# A nanobody against beta-mammal toxin Css4

The nanobody covered a surface of the scorpion toxin Css4 built mostly from loops, where two phenylalanines and a leucine lay among charged side chains. All structures and binding outcomes described here were predicted by computer, and none was measured.

Target sequence: MNSLLMITACLALVGTVWAKEGYLVNSYTGCKFECFKLGDNDYCLRECRQQYGKGSGGYCYAFGCWCTHLYEQAVVWPLPNKTCNGK

Starting nanobody: EVQLVESGGGLVQPGGSLTLSCAASGFTVSGKTFAWYRQAPGKKRELVAGIYDWGGTYYMDSVKGRFTISRDNAKNSVYLQMNSLRAEDTAVYYCATVLLIPGRDEVVWGQGTLVTVSS

In silico complex, binder last:
Amino acid sequence: MNSLLMITACLALVGTVWAKEGYLVNSYTGCKFECFKLGDNDYCLRECRQQYGKGSGGYCYAFGCWCTHLYEQAVVWPLPNKTCNGK
Amino acid sequence: EVQLVESGGGLVQPGGSLTLSCAASGFTVSGKTFAWYRQAPGKKRELVAGIYDWGGTYYMDSVKGRFTISRDNAKNSVYLQMNSLRAEDTAVYYCATVLLIPGRDEVVWGQGTLVTVSS
Repeated sequence: MNSLLMITACLALVGTVWAKEGYLVNSYTGCKFECFKLGDNDYCLRECRQQYGKGSGGYCYAFGCWCTHLYEQAVVWPLPNKTCNGK
Repeated sequence: EVQLVESGGGLVQPGGSLTLSCAASGFTVSGKTFAWYRQAPGKKRELVAGIYDWGGTYYMDSVKGRFTISRDNAKNSVYLQMNSLRAEDTAVYYCATVLLIPGRDEVVWGQGTLVTVSS
């Protein structure tokens, strides 16, 4: 009983400490997803969740959609082999 | 020195029009995303309109059909044409862009221009 509660508590703490963040990227263009409503932004939240799953967050930072609570292997901007053409 | 300077604000009667200008210096407006924001006394700064780097535009519902954002690369400026002005449009208007600097993206704000809509 107590061991199961301790394991559950530890997993929750580890999950919140190690969440990845980064700019949402278009894999075809290599560009960030642009936004205008800085901060809380329903468009960015929806797009981050569509790309990375319902557990992720998203908001508008410096005119780009910034996604939070990502798994470690999630691909975020910039792409290693593609740059945003003129953008 | 990187700078945005808003101008064109003033006192206007309801139903009137104003054109706001956002002049850039130290960088070019071509190919950059810009937005206009406004802040009324005691309220949070809110988005008004935006223009994407590729030229498409976006408007908040409260100003759609009345305001037009545009870019003039020759004058290195972004504009906000405001028509059919209402008392609720009274605010300080700011333009903003982001500069993509390696290692640090930074939002650049102007100092603002006051628009007062009053009888």

Residues are numbered sequentially along each chain, without an antibody numbering scheme. At the start, target Phe36 was surrounded by binder Thr33, Ala35, Leu47, Tyr52 and Tyr58, and its backbone was hydrogen-bonded to binder Tyr37. CDR3 covered target Ala62 and Phe63 and, through Asp105, formed a salt bridge with target Lys32. Each mutant was made from, and compared with, the best design so far, called the incumbent.

## CDR3 and the edges of the hydrophobic patch

P102G was strongly favored by the calculation and became the incumbent. Neither proline nor glycine at this CDR3 position kept a steady contact with the toxin. Elsewhere, binder Asp105 gained a backbone hydrogen bond to target Tyr61, and binder Ala35 replaced Tyr37 against target Phe63. Removing the rigid proline may have let the loop settle differently.

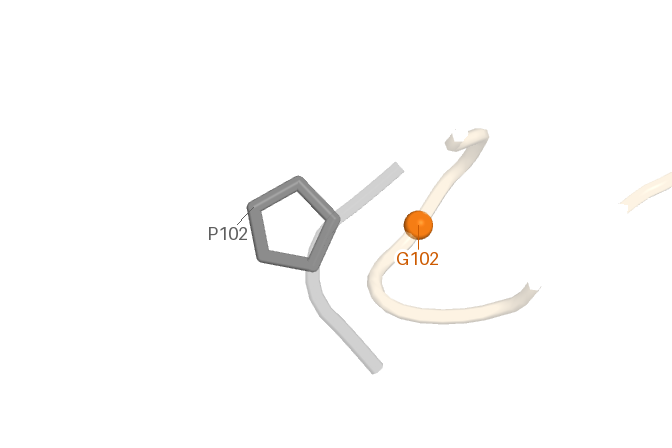
P102G, with the old binder laid onto the new pose, the old side chain gray and the new orange; target residues, blue in close-ups, were too distant to draw. Each close-up shows one of several predicted models, with close polar atoms joined by dashes; the description keeps to bonds found in a majority of the models.

The calculation disfavored T33V/Y52M/D105E. In the binder, Val33 added packing against target Glu34, while Met52 lost that contact and Ala35 lost target Phe36. Glu105 kept the bonds to target Tyr23 and Lys32 but not the backbone bond to Tyr61. The losses could have outweighed the gain, though no single mutation could be blamed.

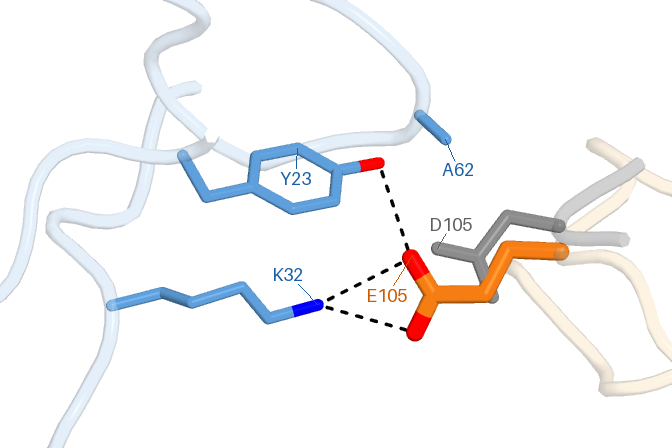
D105E with target Tyr23, Lys32 and Ala62.

## CDR1 and CDR2 around target Glu34 and Phe36

Y52Q came out level with the incumbent and was not kept. Like tyrosine, glutamine at this CDR2 position lay against target Glu34 and Phe36, and it added a hydrogen bond to Glu34. A long polar side chain apparently could stand in for the ring.

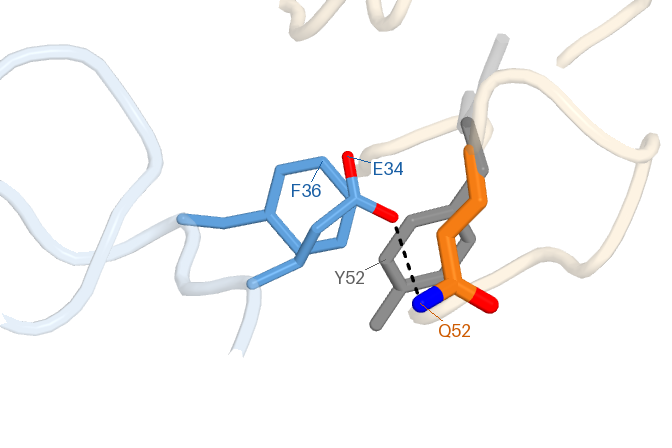
Y52Q with target Glu34 and Phe36.

G50F was favored and carried forward. Glycine at this CDR2 position had only grazed target Phe36, whereas phenylalanine packed against it, and binder Ala35 and Tyr58 lost their contacts with that ring. Binder Asp53 also no longer sat close to the like charge of target Glu34. Either aromatic packing or reduced repulsion might have accounted for the gain.

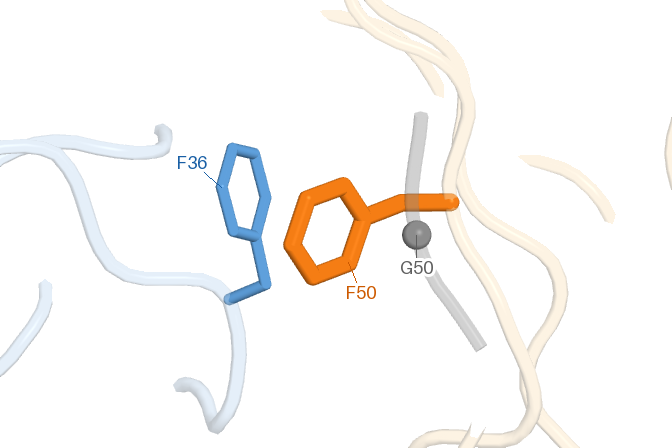
G50F beside target Phe36.

Y52A was heavily disfavored by the calculation. Binder Tyr52 had covered target Glu34 and Phe36, and with alanine there the nanobody could not be placed reliably. Since glutamine had been tolerated, the position seemed to need reach more than aromaticity.

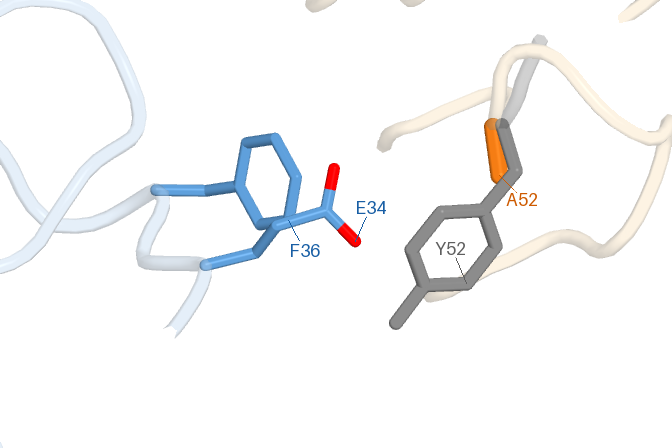
Y52A laid onto the earlier design's pose, with target Glu34 and Phe36.

The calculation favored T33I/F50G/D53S, which became the incumbent and so returned position 50 to glycine. In CDR1, Ile33 kept threonine's contacts with target Phe36 and Phe63 and also reached Glu34. In CDR2, Ser53 formed backbone and side-chain hydrogen bonds with target Glu34, where aspartate had made no lasting contact.

With the Phe50 ring gone, binder Tyr58 again met target Phe36. Binder Tyr37 gained a hydrogen bond to the backbone of target Leu38, and binder Ala96 reached target Phe63. Binder Met60 lost target Lys37, and binder Asp105 lost its backbone bond to target Tyr61. A larger hydrophobe by the rings and a neutral donor by the carboxylate both made chemical sense, but their effects were not separated.

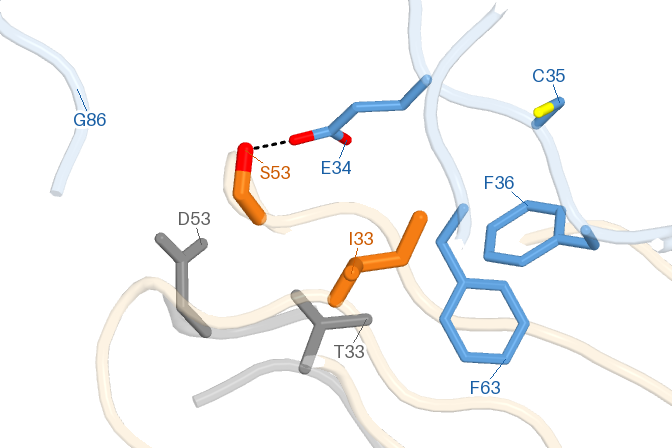
T33I and D53S with target Glu34, Cys35, Phe36, Phe63 and Gly86.

## The centre and the polar rim

G50K/T97W/D105L was strongly disfavored. No dependable complex emerged, so only the old contacts offered clues. Lysine would have put a charge beside target Phe36, tryptophan would have added bulk near target Phe63, and leucine could not have kept aspartate's polar bonds to target Tyr23 and Lys32. Any of these might have been responsible.

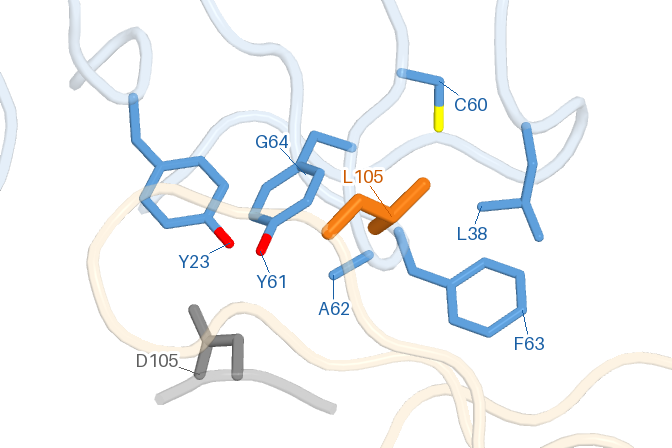
D105L laid onto the earlier design's pose, with target residues including Tyr23, Tyr61, Ala62 and Phe63.

The calculation was indifferent to G31L, and the incumbent stayed. This CDR1 glycine had only brushed target Lys87, and leucine found no steady partner, so its added hydrophobic surface probably went unused.

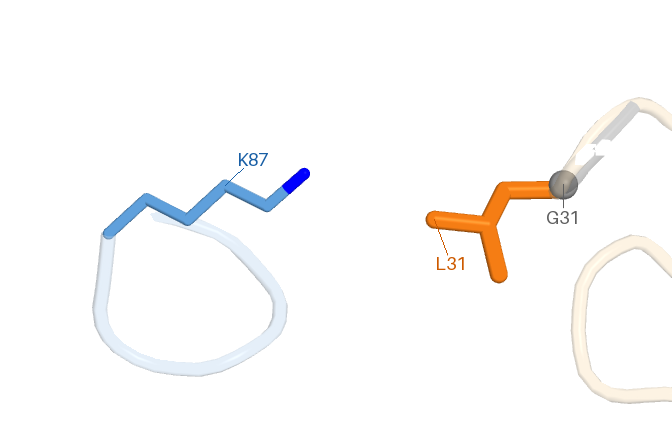
G31L near target Lys87.

W54K was neither favored nor disfavored and was set aside. The CDR2 tryptophan had made marginal contact with target Glu34, while lysine hydrogen-bonded to target Asn85. Such a bond at the rim may have gained little over bonding to water.

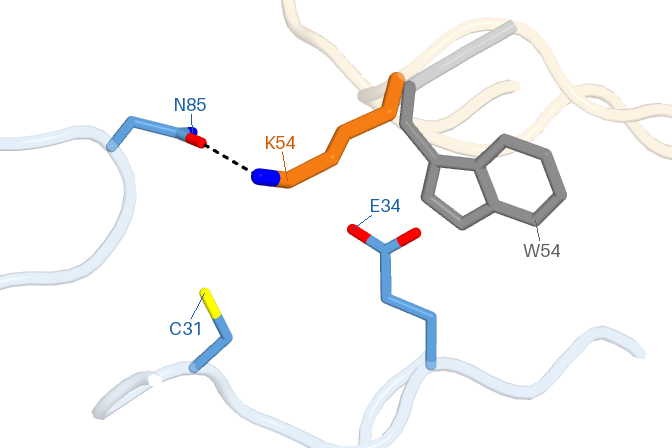
W54K with target Cys31, Glu34 and Asn85.

## The pocket for target Phe36

G50A was disfavored by the calculation. The new methyl group packed against target Phe36, but binder Tyr37 lost both its packing and its hydrogen bond with target Leu38, and binder Leu47 lost target Lys37. Alanine may have nudged the toxin loop away from the framework. Size alone was no explanation, because phenylalanine had been favored here in an earlier background, perhaps by offering enough contact to repay a rearrangement.

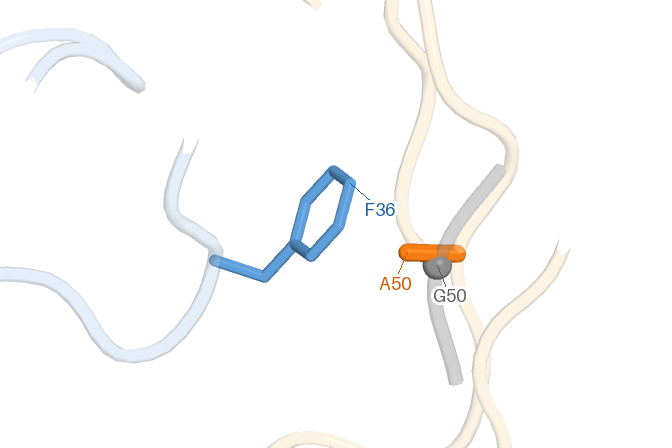
G50A beside target Phe36.

I51L made no appreciable difference and was not retained. Both isomers at this CDR2 position had only glancing contact with target Phe36, so moving the branch point probably changed little that faced the toxin.

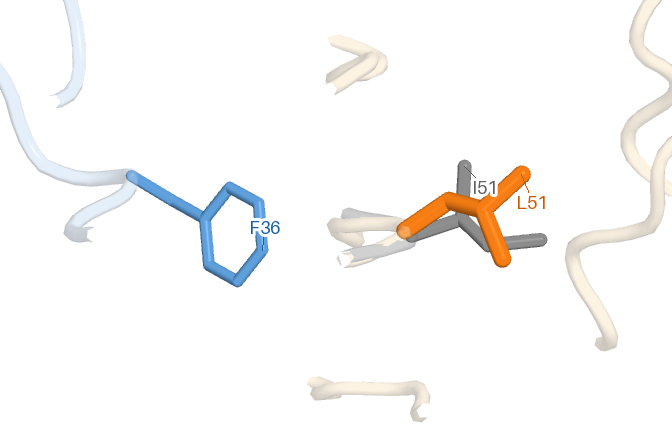
I51L near target Phe36.

For Y58F, the calculation showed no preference, and tyrosine stayed. Either ring at this CDR2 position rested against target Phe36, suggesting that the hydroxyl contributed little.

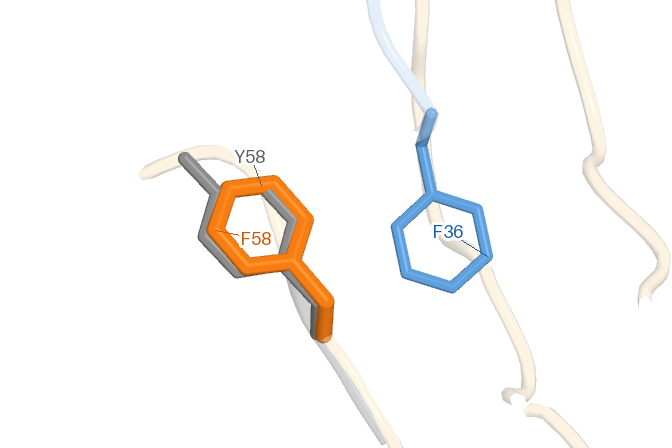
Y58F beside target Phe36.

F34H/A35R/G50E was disfavored by a wide margin. In the incumbent, binder Phe34 and Gly50 had scarcely met target Phe36, and binder Ala35 had sat against target Phe63. The mutant gave no trustworthy binding arrangement. Long, charged side chains at two small positions facing the hydrophobic patch were a plausible cause, though histidine might also have disturbed the nanobody's core.

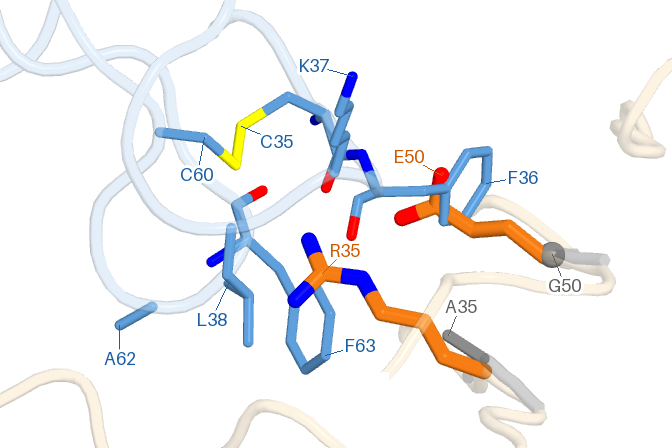
A35R and G50E laid onto the earlier design's pose, with target residues including Phe36, Lys37, Leu38 and Phe63.

I51V ranked about even with the incumbent and was dropped. The shorter binder side chain remained at the fringe of target Phe36. Together with the leucine result, this suggested that similar aliphatic residues were interchangeable here.

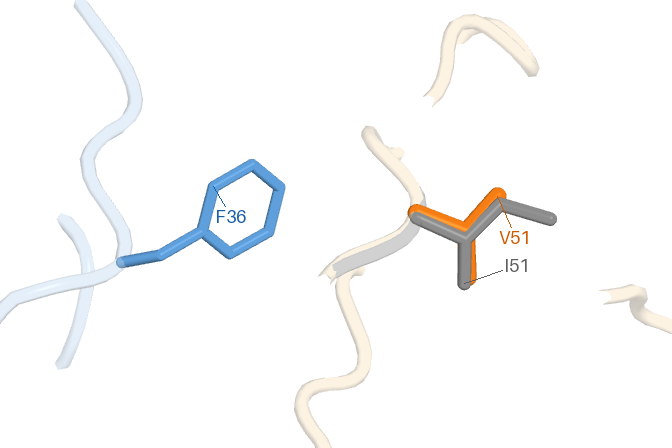
I51V near target Phe36.

The calculation strongly disfavored G31R/Y58R/T97M. Binder Arg31 and Met97 had no stable partners, where their predecessors had lightly touched target Lys87 and Phe63, respectively. Binder Arg58 kept contact with target Phe36, reached Leu38 and formed a salt bridge with Asp40. These apparent gains did not explain the outcome.

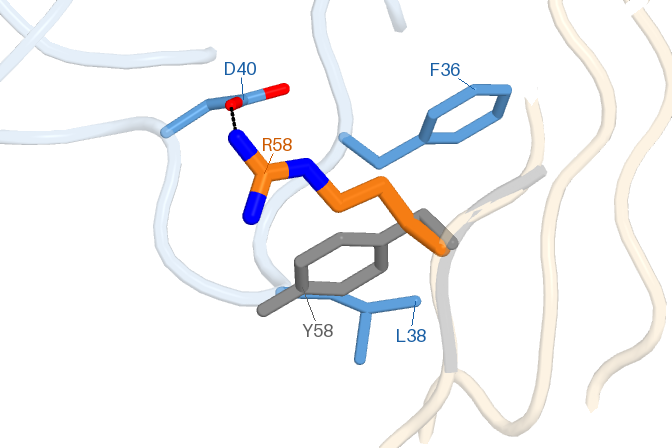
Y58R, with the old binder laid onto the new pose, and target Phe36, Leu38 and Asp40.

## The contacts around target Lys32 and Glu34

I33F/I51W/D105Q was sharply disfavored. Binder Phe33 kept isoleucine's partners and added target Cys35, Trp51 still hardly reached target Phe36, and binder Tyr37 gained target Phe63. Binder Gln105 stayed against target Tyr23 but lost the hydrogen bond to it, and the salt bridge to target Lys32 became a hydrogen bond. The lost charge or the strain of fitting larger rings could have outweighed the extra packing.

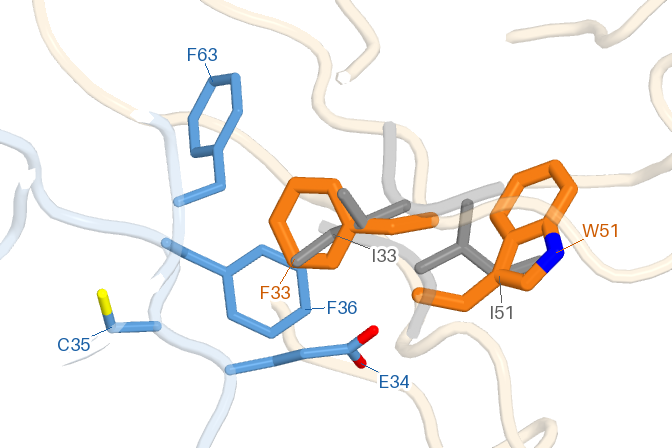
I33F and I51W with target Glu34, Cys35, Phe36 and Phe63.

Y52F/S53M/D105S was disfavored relative to the incumbent. Binder Phe52 packed as tyrosine had. Met53 kept the backbone bond to target Glu34 but traded the side-chain hydrogen bond for packing. Ser105 lay against target Tyr23 without bonding to it and held target Lys32 by a hydrogen bond in place of the salt bridge. Weaker polar pairing at either site was a reasonable, unconfirmed explanation.

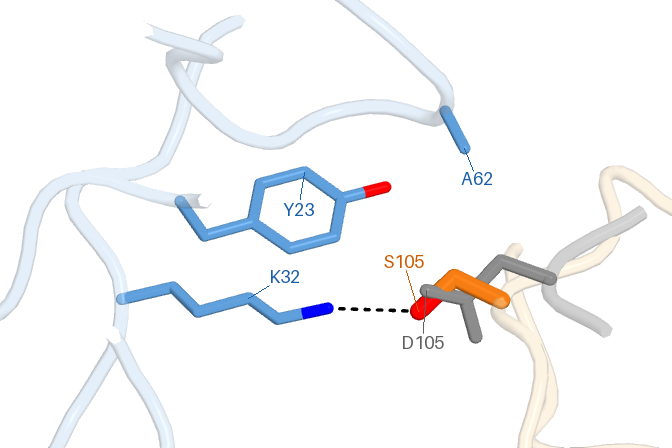
D105S with target Tyr23, Lys32 and Ala62.

The calculation disfavored G31H/F34Y/S53A. Binder His31 only skimmed target Gly86 and Lys87, and binder Tyr34 was as peripheral to target Phe36 as phenylalanine had been. Ala53 retained the backbone bond to target Glu34 but lacked serine's hydroxyl bond. That was the clearest change in contacts, although the other mutations could have contributed.

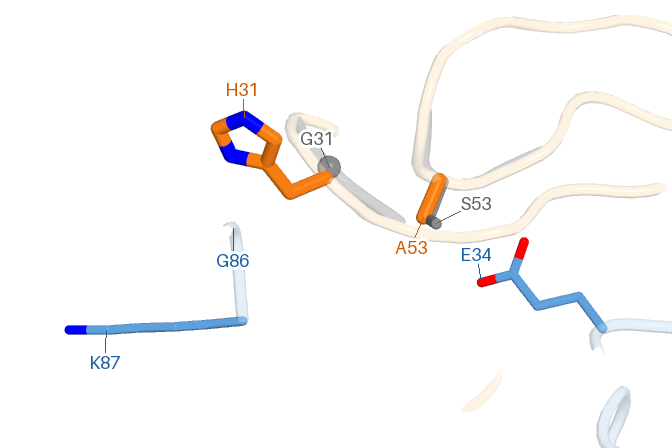
S53A and G31H with target Glu34, Gly86 and Lys87.

## The whole interface

The best design overall carried T33I/D53S/P102G, with glycine at position 50 as at the start. The calculation strongly favored it over the starting nanobody, and its interface was predicted with confidence.

Final nanobody: EVQLVESGGGLVQPGGSLTLSCAASGFTVSGKIFAWYRQAPGKKRELVAGIYSWGGTYYMDSVKGRFTISRDNAKNSVYLQMNSLRAEDTAVYYCATVLLIGGRDEVVWGQGTLVTVSS

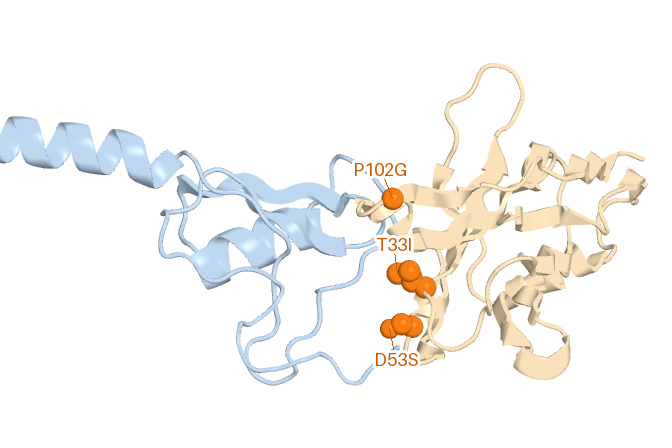
The final complex, with the target pale blue, the binder pale orange and the side chains that differ from the start as orange spheres.

The predictions favored an uncharged, largely hydrophobic surface over target Phe36, Leu38, Ala62 and Phe63. Binder Ile33 spanned both phenylalanines, Leu47, Tyr52 and Tyr58 surrounded target Phe36, and binder Ala35, Ala96, Val98 and Val107 covered target Phe63. Framework Tyr37 and Trp109, never varied, met target Leu38. Position 52 appeared to need a side chain long enough to reach target Glu34 and Phe36, and either tyrosine or phenylalanine served at 58. At 50, phenylalanine was favored over glycine in one background and alanine disfavored in another.

Around that centre, the predictions favored glycine at binder position 102, along with designs that had a small neutral hydrogen-bond donor at 53 for target Glu34 and aspartate at 105 for target Lys32 and Tyr23. The evidence for 33, 53 and 105 came only from combined mutations, and single changes at 31, 51 and 54 mattered little. For predicted binding, the changes to avoid were alanine at 50 or 52 and combinations that put charges against the hydrophobic patch or removed the polar pairings at 53 and 105.